Substitutions in a nanobody modelled against carbonic anhydrase

The target is carbonic anhydrase: MNLEDYAEGNQLFKSYFKKNKESLLKLVTSGQSPKALFIGCSDSRVIPDLMVQSDPGDLFVIRNVGNFVPPYKPDEDFHATASGIEYAVSILKVKEVIICGHTHCGACSSLYEEIDDPSLIHTKKWLELGKSAKTSAILSLGVNAPKEELLRLTEKLSIMKQIDNLLTYPIIKARFEAGTLSIHGWYYDIETGNIDYYNAETCEFLPLKDLVQTSDNL

The starting nanobody, numbered sequentially along its chain, is: EVQLVESGGGLVQPGGSLTLSCAASGFTVSDHINAWYRQAPGKKRELVAGILTTRRKVYMDSVKGRFTISRDNAKNSVYLQMNSLRAEDTAVYYCATVDDDPSGPSLDLNYLWGQGTLVTVSS

Computed backbone of the complex, before any changes:
């Protein structure tokens, strides 16, 4: 894809803009008021707004390699993920946080590979945020488990670890305990488009579609 | 000194119960993955129950519904409650912790092991 392709794509997008102009311009005059913070992977096959058919203004989106959340560390360094979390929760006052992992995650598979390339110093350090998920998967399945099963479980356990890290943020913990913030773990299957959600009562990932059917039957 | 010390093993009749304890010293048990393994004579050491980093509990199929793993952070200890014991549960039971230490292609976990406590289930 070249620059001319991007320019043409933008011209086609302007048809959407014209059709939705009133609502889009209202976001300018009133400001954004998203209901949810979505933390997802930078994987090009993961497109948050498309996956849930949201409109502009619905989601505040953070993307990084592996959908990781570093634990709270109040220091003087630059923290893109932490600052986005704080902005969404304290300034925009979102009511939901979604941490969305996915199948065939490159970050999770990289946990099982040697990284010796000095050009990847920051990537190598960043991947440490997934190491406990790898350890947990190996413990749960054993060393003789098929690699695919290890990878799929690592991806799921990473989502749970990132939720634990999210809860180390004082503003997150306070609002979660007060019941003014809900936290969700989602697992997106890039082969089917299906999303599973983590159910804390059953301790399992269950099909997101089941929430629609249950709601329709009430 | 960093160590794990198991206790509570013994002789019990089928259908009986035992509680195994694992006291940790020199480190905080809640900072790690905690697990119970067992080894019957002539068999490989196998995972019985674990508390993962997400605080999720895992159990081998043959003990589900009968065994419960738990942790008491104030006592820095991990427990295995064993109910409805069977002869095939006879083994040396080991407490373990696992650090987040394997890197690259290695699948070898970094275990800290206790000395083991014998559980015998016999009439």
């Amino acid at each position: 894809m070249n620059l001319e392709d991007y320019a043409e794509g933008n011209q086609l997008f302007k048809s959407y803009f014209k059709k939705n102009k009133e609502s889009l311009l209202k976001l300018v005059t009133s400001g954004q008021s998203p209901k949810a913070l979505f933390i997802g992977c930078s994987d090009s096959r993961v497109i948050p707004d498309l996956m849930v058919q949201s409109d502009p203004g619905d989601l505040f989106v953070i993307r990084n390699v592996g959908n990781f959340v570093p634990p709270y560390k109040p220091d003087e360094d630059f923290h893109a993920t932490a600052s986005g979390i704080e902005y969404a929760v304290s300034i925009l006052k979102v009511k939901e946080v979604i941490i969305c992992g996915h199948t065939h995650c490159g970050a999770c598979s990289s946990l099982y590979e040697e990284i010796d390339d000095p050009s990847l110093i920051h990537t190598k350090k960043w991947l440490e945020l997934g190491k406990s998920a790898k350890t947990s998967a190996i413990l749960s399945l054993g060393v003789n488990a098929p690699k695919e099963e290890l990878l799929r479980l690592t991806e799921k356990l990473s989502i749970m670890k990132q939720i634990d890290n999210l809860l180390t943020y004082p503003i997150i913990k306070a609002r979660f305990e007060a019941g003014t913030l809900s936290i969700h773990g989602w697992y997106y299957d890039i082969e089917t488009g299906n999303i599973d959600y983590y159910n804390a009562e059953t301790c399992e990932f269950l099909p997101l579609k089941d929430l629609v059917q249950t709601s329709d039957n009430l | 000194e960093v160590q794990l010390v198991e206790s509570g093993g013994g002789l019990v009749q089928p259908g009986g119960s035992l509680t195994l304890s694992c006291a940790a010293s020199g480190f905080t048990v809640s900072d790690h993955i905690n697990a119970w393994y067992r080894q019957a004579p002539g068999k490989k050491r196998e995972l019985v129950a674990g508390i993962l980093t997400t605080r999720r509990k895992v159990y081998m199929d043959s003990v589900k519904g009968r065994f419960t793993i738990s942790r008491d952070n104030a006592k820095n200890s991990v427990y295995l409650q064993m109910n409805s014991l069977r002869a095939e549960d006879t083994a040396v039971y080991y407490c373990a912790t696992v650090d987040d230490d394997p890197s690259g292609p290695s699948l070898d976990l970094n275990y800290l092991w206790g000395q083991g406590t014998l559980v015998t289930v016999s009439s």

All structures and binding outcomes here are computed predictions, not experimental measurements.

Problem: What does I33V/T53A/L107I do to the starting nanobody?

Solution: The calculation strongly disfavors it. Originally, binder Ile33 rests on target Thr135, Thr53 hydrogen-bonds to target Ser136, and Leu107 lies against target Tyr112, Ile138 and Val143. Alanine cannot supply threonine's hydroxyl, but the variant cannot be placed reliably, so the cause stays uncertain.

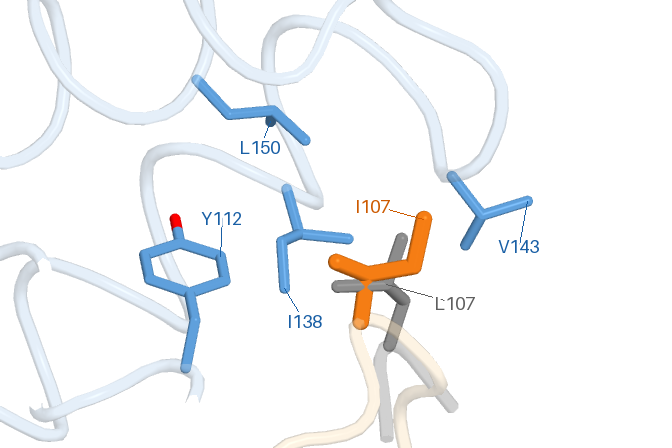
L107I near target Tyr112, Ile138 and Val143, with the old side chain gray, the new one orange and target residues blue. In every panel, a dashed line is a polar contact in that particular model; the text follows the consensus of the predictions, so the two can differ.

Problem: How does T54E, in CDR2, fare?

Solution: It is predicted to be tolerated, without gain, and is not kept. Binder Thr54 touches target Met160, whereas Glu54 meets target Asp164 and forms a backbone hydrogen bond. Repulsion between the two acids may offset that bond.

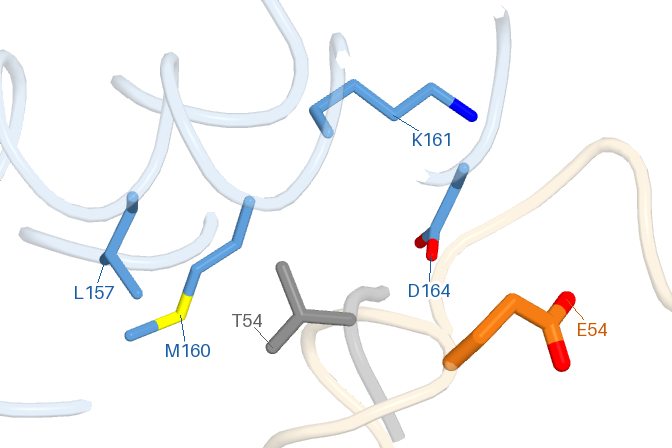
T54E beside target Met160 and Asp164.

Problem: What follows from G104S, in CDR3?

Solution: It scores far below the parent sequence, still the starting design. Binder Gly104 makes a backbone hydrogen bond with target Lys134. The serine variant has no dependable docked structure, so contacts cannot explain the drop.

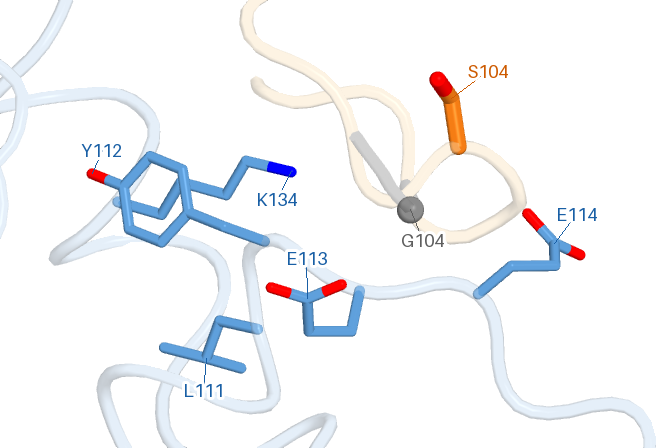
G104S laid onto the earlier pose, near target Glu113, Glu114 and Lys134.

Problem: What is the effect of I33V/R56W/P105A?

Solution: This step is favored and becomes the parent sequence. Binder Arg56 hydrogen-bonds to the backbone of target Cys203; Trp56 instead lies against target Leu157, a suitable nonpolar partner for its ring. Val33 reaches target Ser132 as well as Thr135, while Ala105 only grazes target Glu114, where proline rested. The nanobody shifts, bringing its Leu52 against target Ser132 and Leu157. No single substitution can be credited.

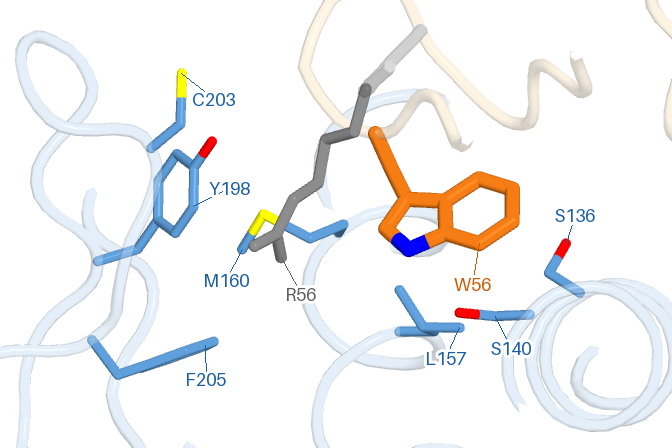
R56W among target Leu157, Met160, Tyr198 and Cys203.

Problem: How does this parent respond to T54E/D100V/G104S?

Solution: The combination is predicted to be advantageous and is carried forward. Binder Val100 gives up aspartate's salt bridge to target Lys134 but nestles against that residue and Thr135. Ser104 keeps the bond to target Lys134 and adds a main-chain bond with target Glu113, while Glu54 has no lasting partner. Salt bridges appear from binder Arg71 and Asp99 to target Asp164 and Lys131, respectively. Since G104S alone was disfavored, its effect seems to depend on the surrounding sequence.

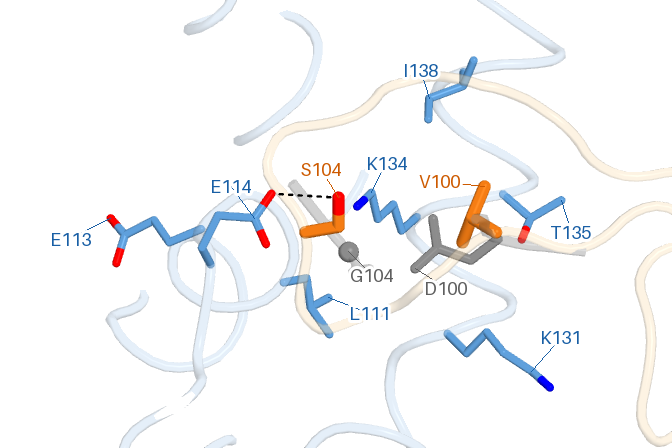
D100V and G104S near target Glu113, Lys134 and Thr135.

Problem: What happens with L109W?

Solution: It is predicted to be severely damaging and is dropped. Binder Leu109 touches target Ile138, and tryptophan adds target Leu139. Elsewhere, however, binder Trp56 loses target Tyr198 and Arg71 loses its salt bridge. The bulkier ring may disturb how the rest of the nanobody sits.

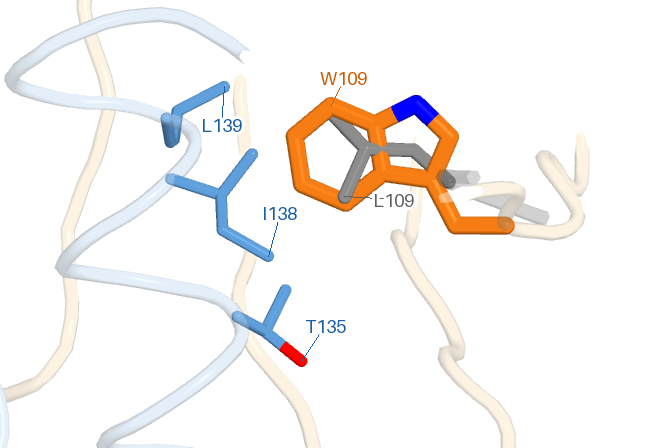
L109W beside target Thr135, Ile138 and Leu139.

Problem: Where does V98Y/D101G/A105D stand?

Solution: It scores far below the parent sequence. Binder Tyr98 extends valine's contact with target Thr135 to Leu139, but Gly101 and Asp105 lose backbone hydrogen bonds to target Lys134 and Tyr112, respectively. The pose moves, and binder Arg55 and Trp56 leave target Tyr198. A changed CDR3 shape is one plausible cause.

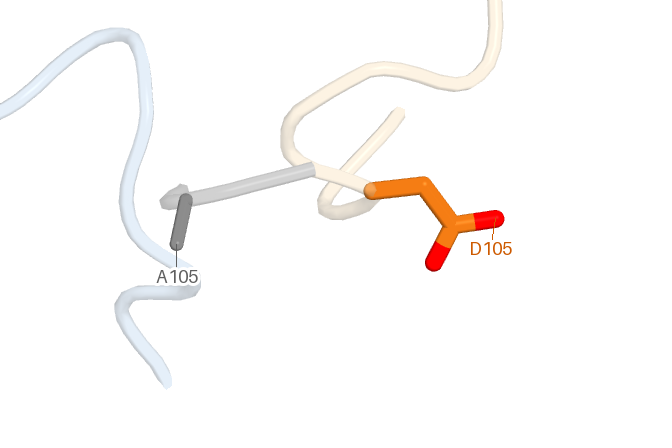
A105D with the old binder laid onto the new pose and no target residue near enough to draw.

Problem: What comes of V33I/W56R/S104G, which restores starting residues?

Solution: The reversal is heavily disfavored. In the parent, binder Trp56 lies against target Leu153, Leu157 and Tyr198, whereas arginine only brushes Leu157 and Cys203. Ile33 loses target Ser132, and Gly104 exchanges its bond with target Glu113 for one with Glu114. Uncovering the nonpolar patch probably contributes, though this step does not isolate it.

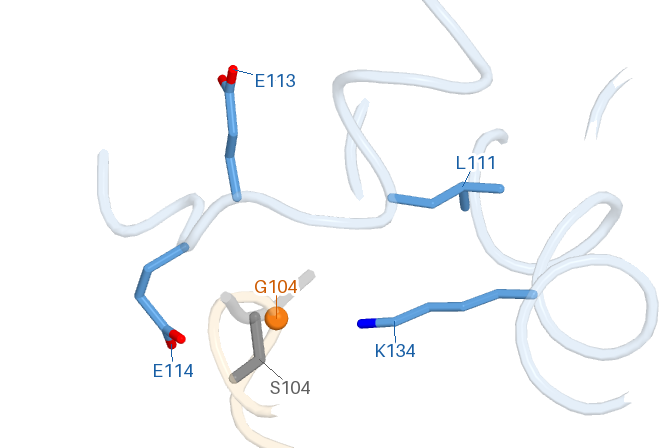
S104G near target Glu113, Glu114 and Lys134.

Problem: How does S103K/S104A/L107I compare?

Solution: It scores below the parent sequence. Binder Ser103 fits against target Ile115 and Lys124; lysine leaves both, perhaps because a charged group suits that spot poorly. Ala104 bonds to target Glu114 instead of Glu113, and binder Asp99 loses its salt bridge. Ile107 retains leucine's partners, making it a less likely cause.

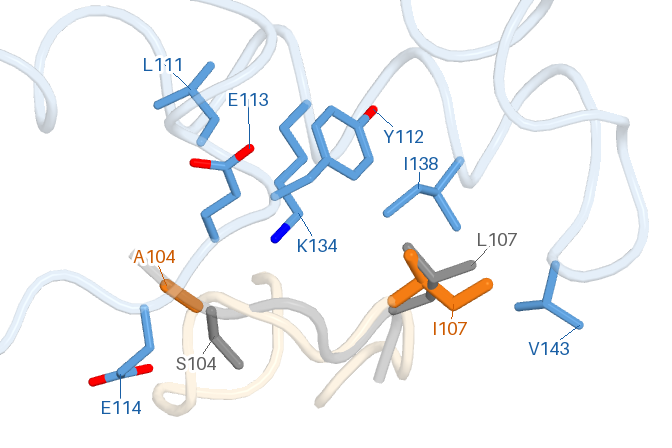
L107I and S104A with target Tyr112, Glu114, Lys134 and Ile138.

Problem: What does D99E/P102W/L107M change?

Solution: It scores about level with the parent sequence, which stays. Binder Glu99 preserves the salt bridge to target Lys131. Trp102 keeps proline's contacts with target Glu128 and Lys131 and adds Leu111 and Leu127, while Met107 trades target Val143 for Lys147 and Leu150. The broader contact brings no predicted gain.

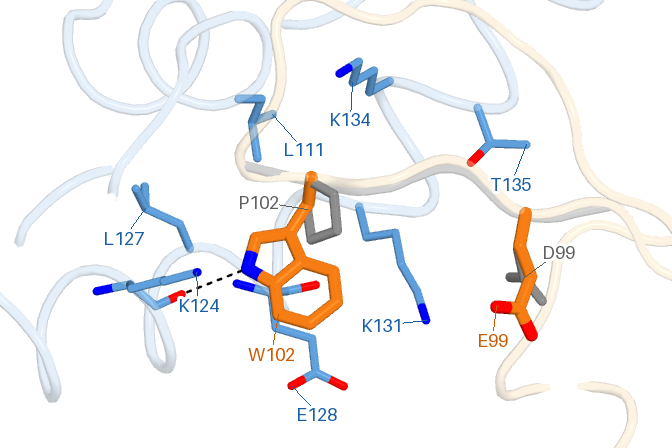
P102W and D99E near target Leu111, Leu127, Glu128 and Lys131.

Problem: And L107V by itself?

Solution: The substitution is predicted to be tolerated, though it is not adopted. Binder Val107 still reaches target Tyr112, Ile138 and Val143, suggesting that this nonpolar patch accepts more than one aliphatic shape.

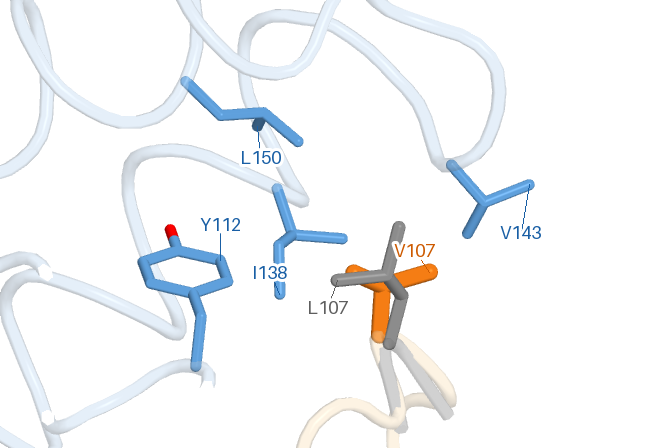
L107V against target Tyr112, Ile138 and Val143.

Problem: What results from W56F/P102Q/S106E?

Solution: This step is disfavored by the calculation. The binder's smaller Phe56 keeps target Leu157 but loses Leu153 and Tyr198. Gln102 exchanges contact with target Glu128 for a bond to the Lys124 backbone, and Glu106 loses the backbone bond to target Lys134. Binder Arg71 also loses its salt bridge. Any of these could matter.

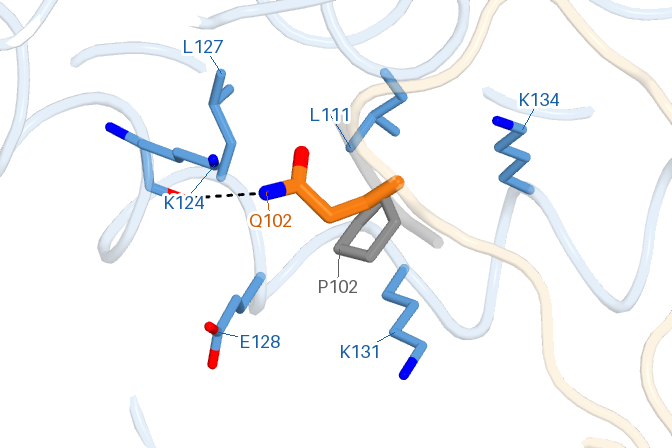
P102Q near target Lys124, Glu128 and Lys131.

Problem: How does L52R/D99E/P102E fare?

Solution: It is predicted to be damaging. Binder Arg52 swaps target Ser136 for Lys161, approaching a like charge. Glu102 leaves target Glu128 and Lys131, and Glu99 lacks the salt bridge to the latter. Glu99 kept that bridge alongside Trp102, so its loss here probably reflects the accompanying substitutions.

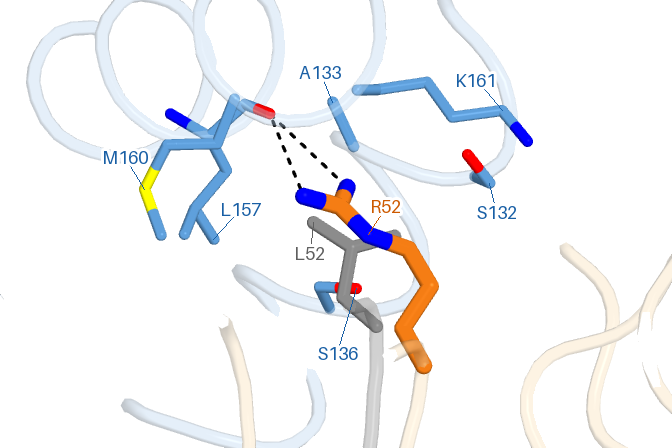
L52R among target Ser132, Ser136, Leu157 and Lys161.

Problem: What does G50R do?

Solution: It scores above the parent sequence and replaces it. Binder Gly50 scarcely reaches target Leu139, whereas arginine lies along it and hydrogen-bonds to target Ser140. Binder Val33 and Val98 also gain target Leu139, although Leu47 loses it and Trp56 loses target Leu153. The long chain with its polar tip appears to fill a gap.

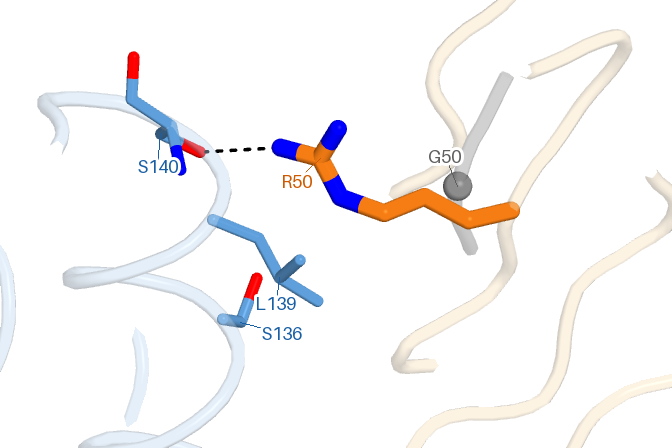
G50R beside target Ser136, Leu139 and Ser140.

Problem: What is the effect of S103D?

Solution: The calculation disfavors it. Binder Asp103 leaves serine's partners, target Ile115 and Lys124, and merely skims Glu114. Binder Arg50 also loses its bond to target Ser140. Lysine at position 103 left the same partners, so a small, neutral side chain may fit better than either charge.

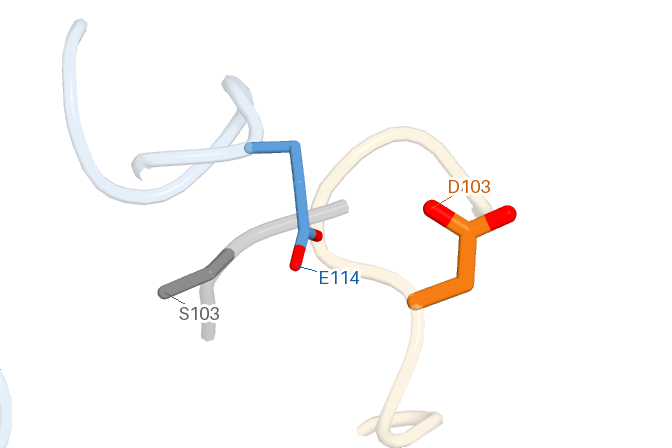
S103D near target Glu114, with the old binder laid onto the new pose.

The best design carries I33V/G50R/T54E/R56W/D100V/G104S/P105A, scores far above the start and has a confidently predicted interface: EVQLVESGGGLVQPGGSLTLSCAASGFTVSDHVNAWYRQAPGKKRELVARILTERWKVYMDSVKGRFTISRDNAKNSVYLQMNSLRAEDTAVYYCATVDVDPSSASLDLNYLWGQGTLVTVSS

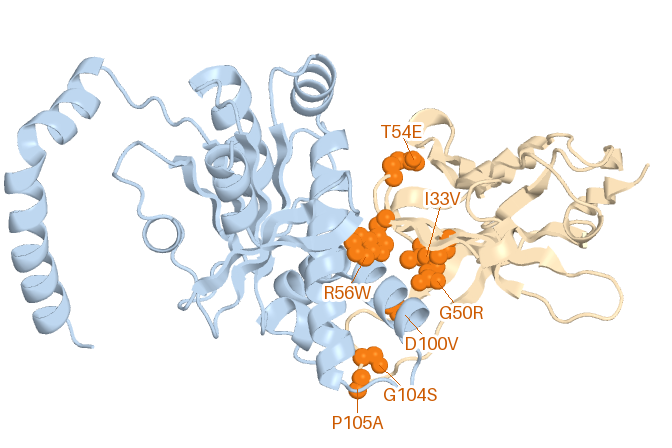
The final complex, with the target pale blue, the binder pale orange and side chains that differ from the start as orange spheres.

The predictions favor covering the target helix from Lys131 to Ser140 with the binder's nonpolar Val33, Leu52, Val98, Val100 and Leu109. At one end, an acid at binder position 99 pairs with target Lys131; at the other, Arg50, the only substitution favored on its own, spans target Leu139 and Ser140. Nearby, a large aromatic at binder position 56 covers target Leu157, Met160 and Tyr198, and framework Arg71 pairs with target Asp164.

In CDR3, the calculations prefer small, neutral residues at 103 to 105, with the backbone of 104 and 105 bonding to target Glu113 and Tyr112, and a nonpolar residue at 107, where size is less critical. They disfavor tryptophan at 109, aspartate at 103, and combinations that break the loop's backbone bonds or replace Trp56. New local contacts bring no assured predicted gain, especially when others are lost across the interface.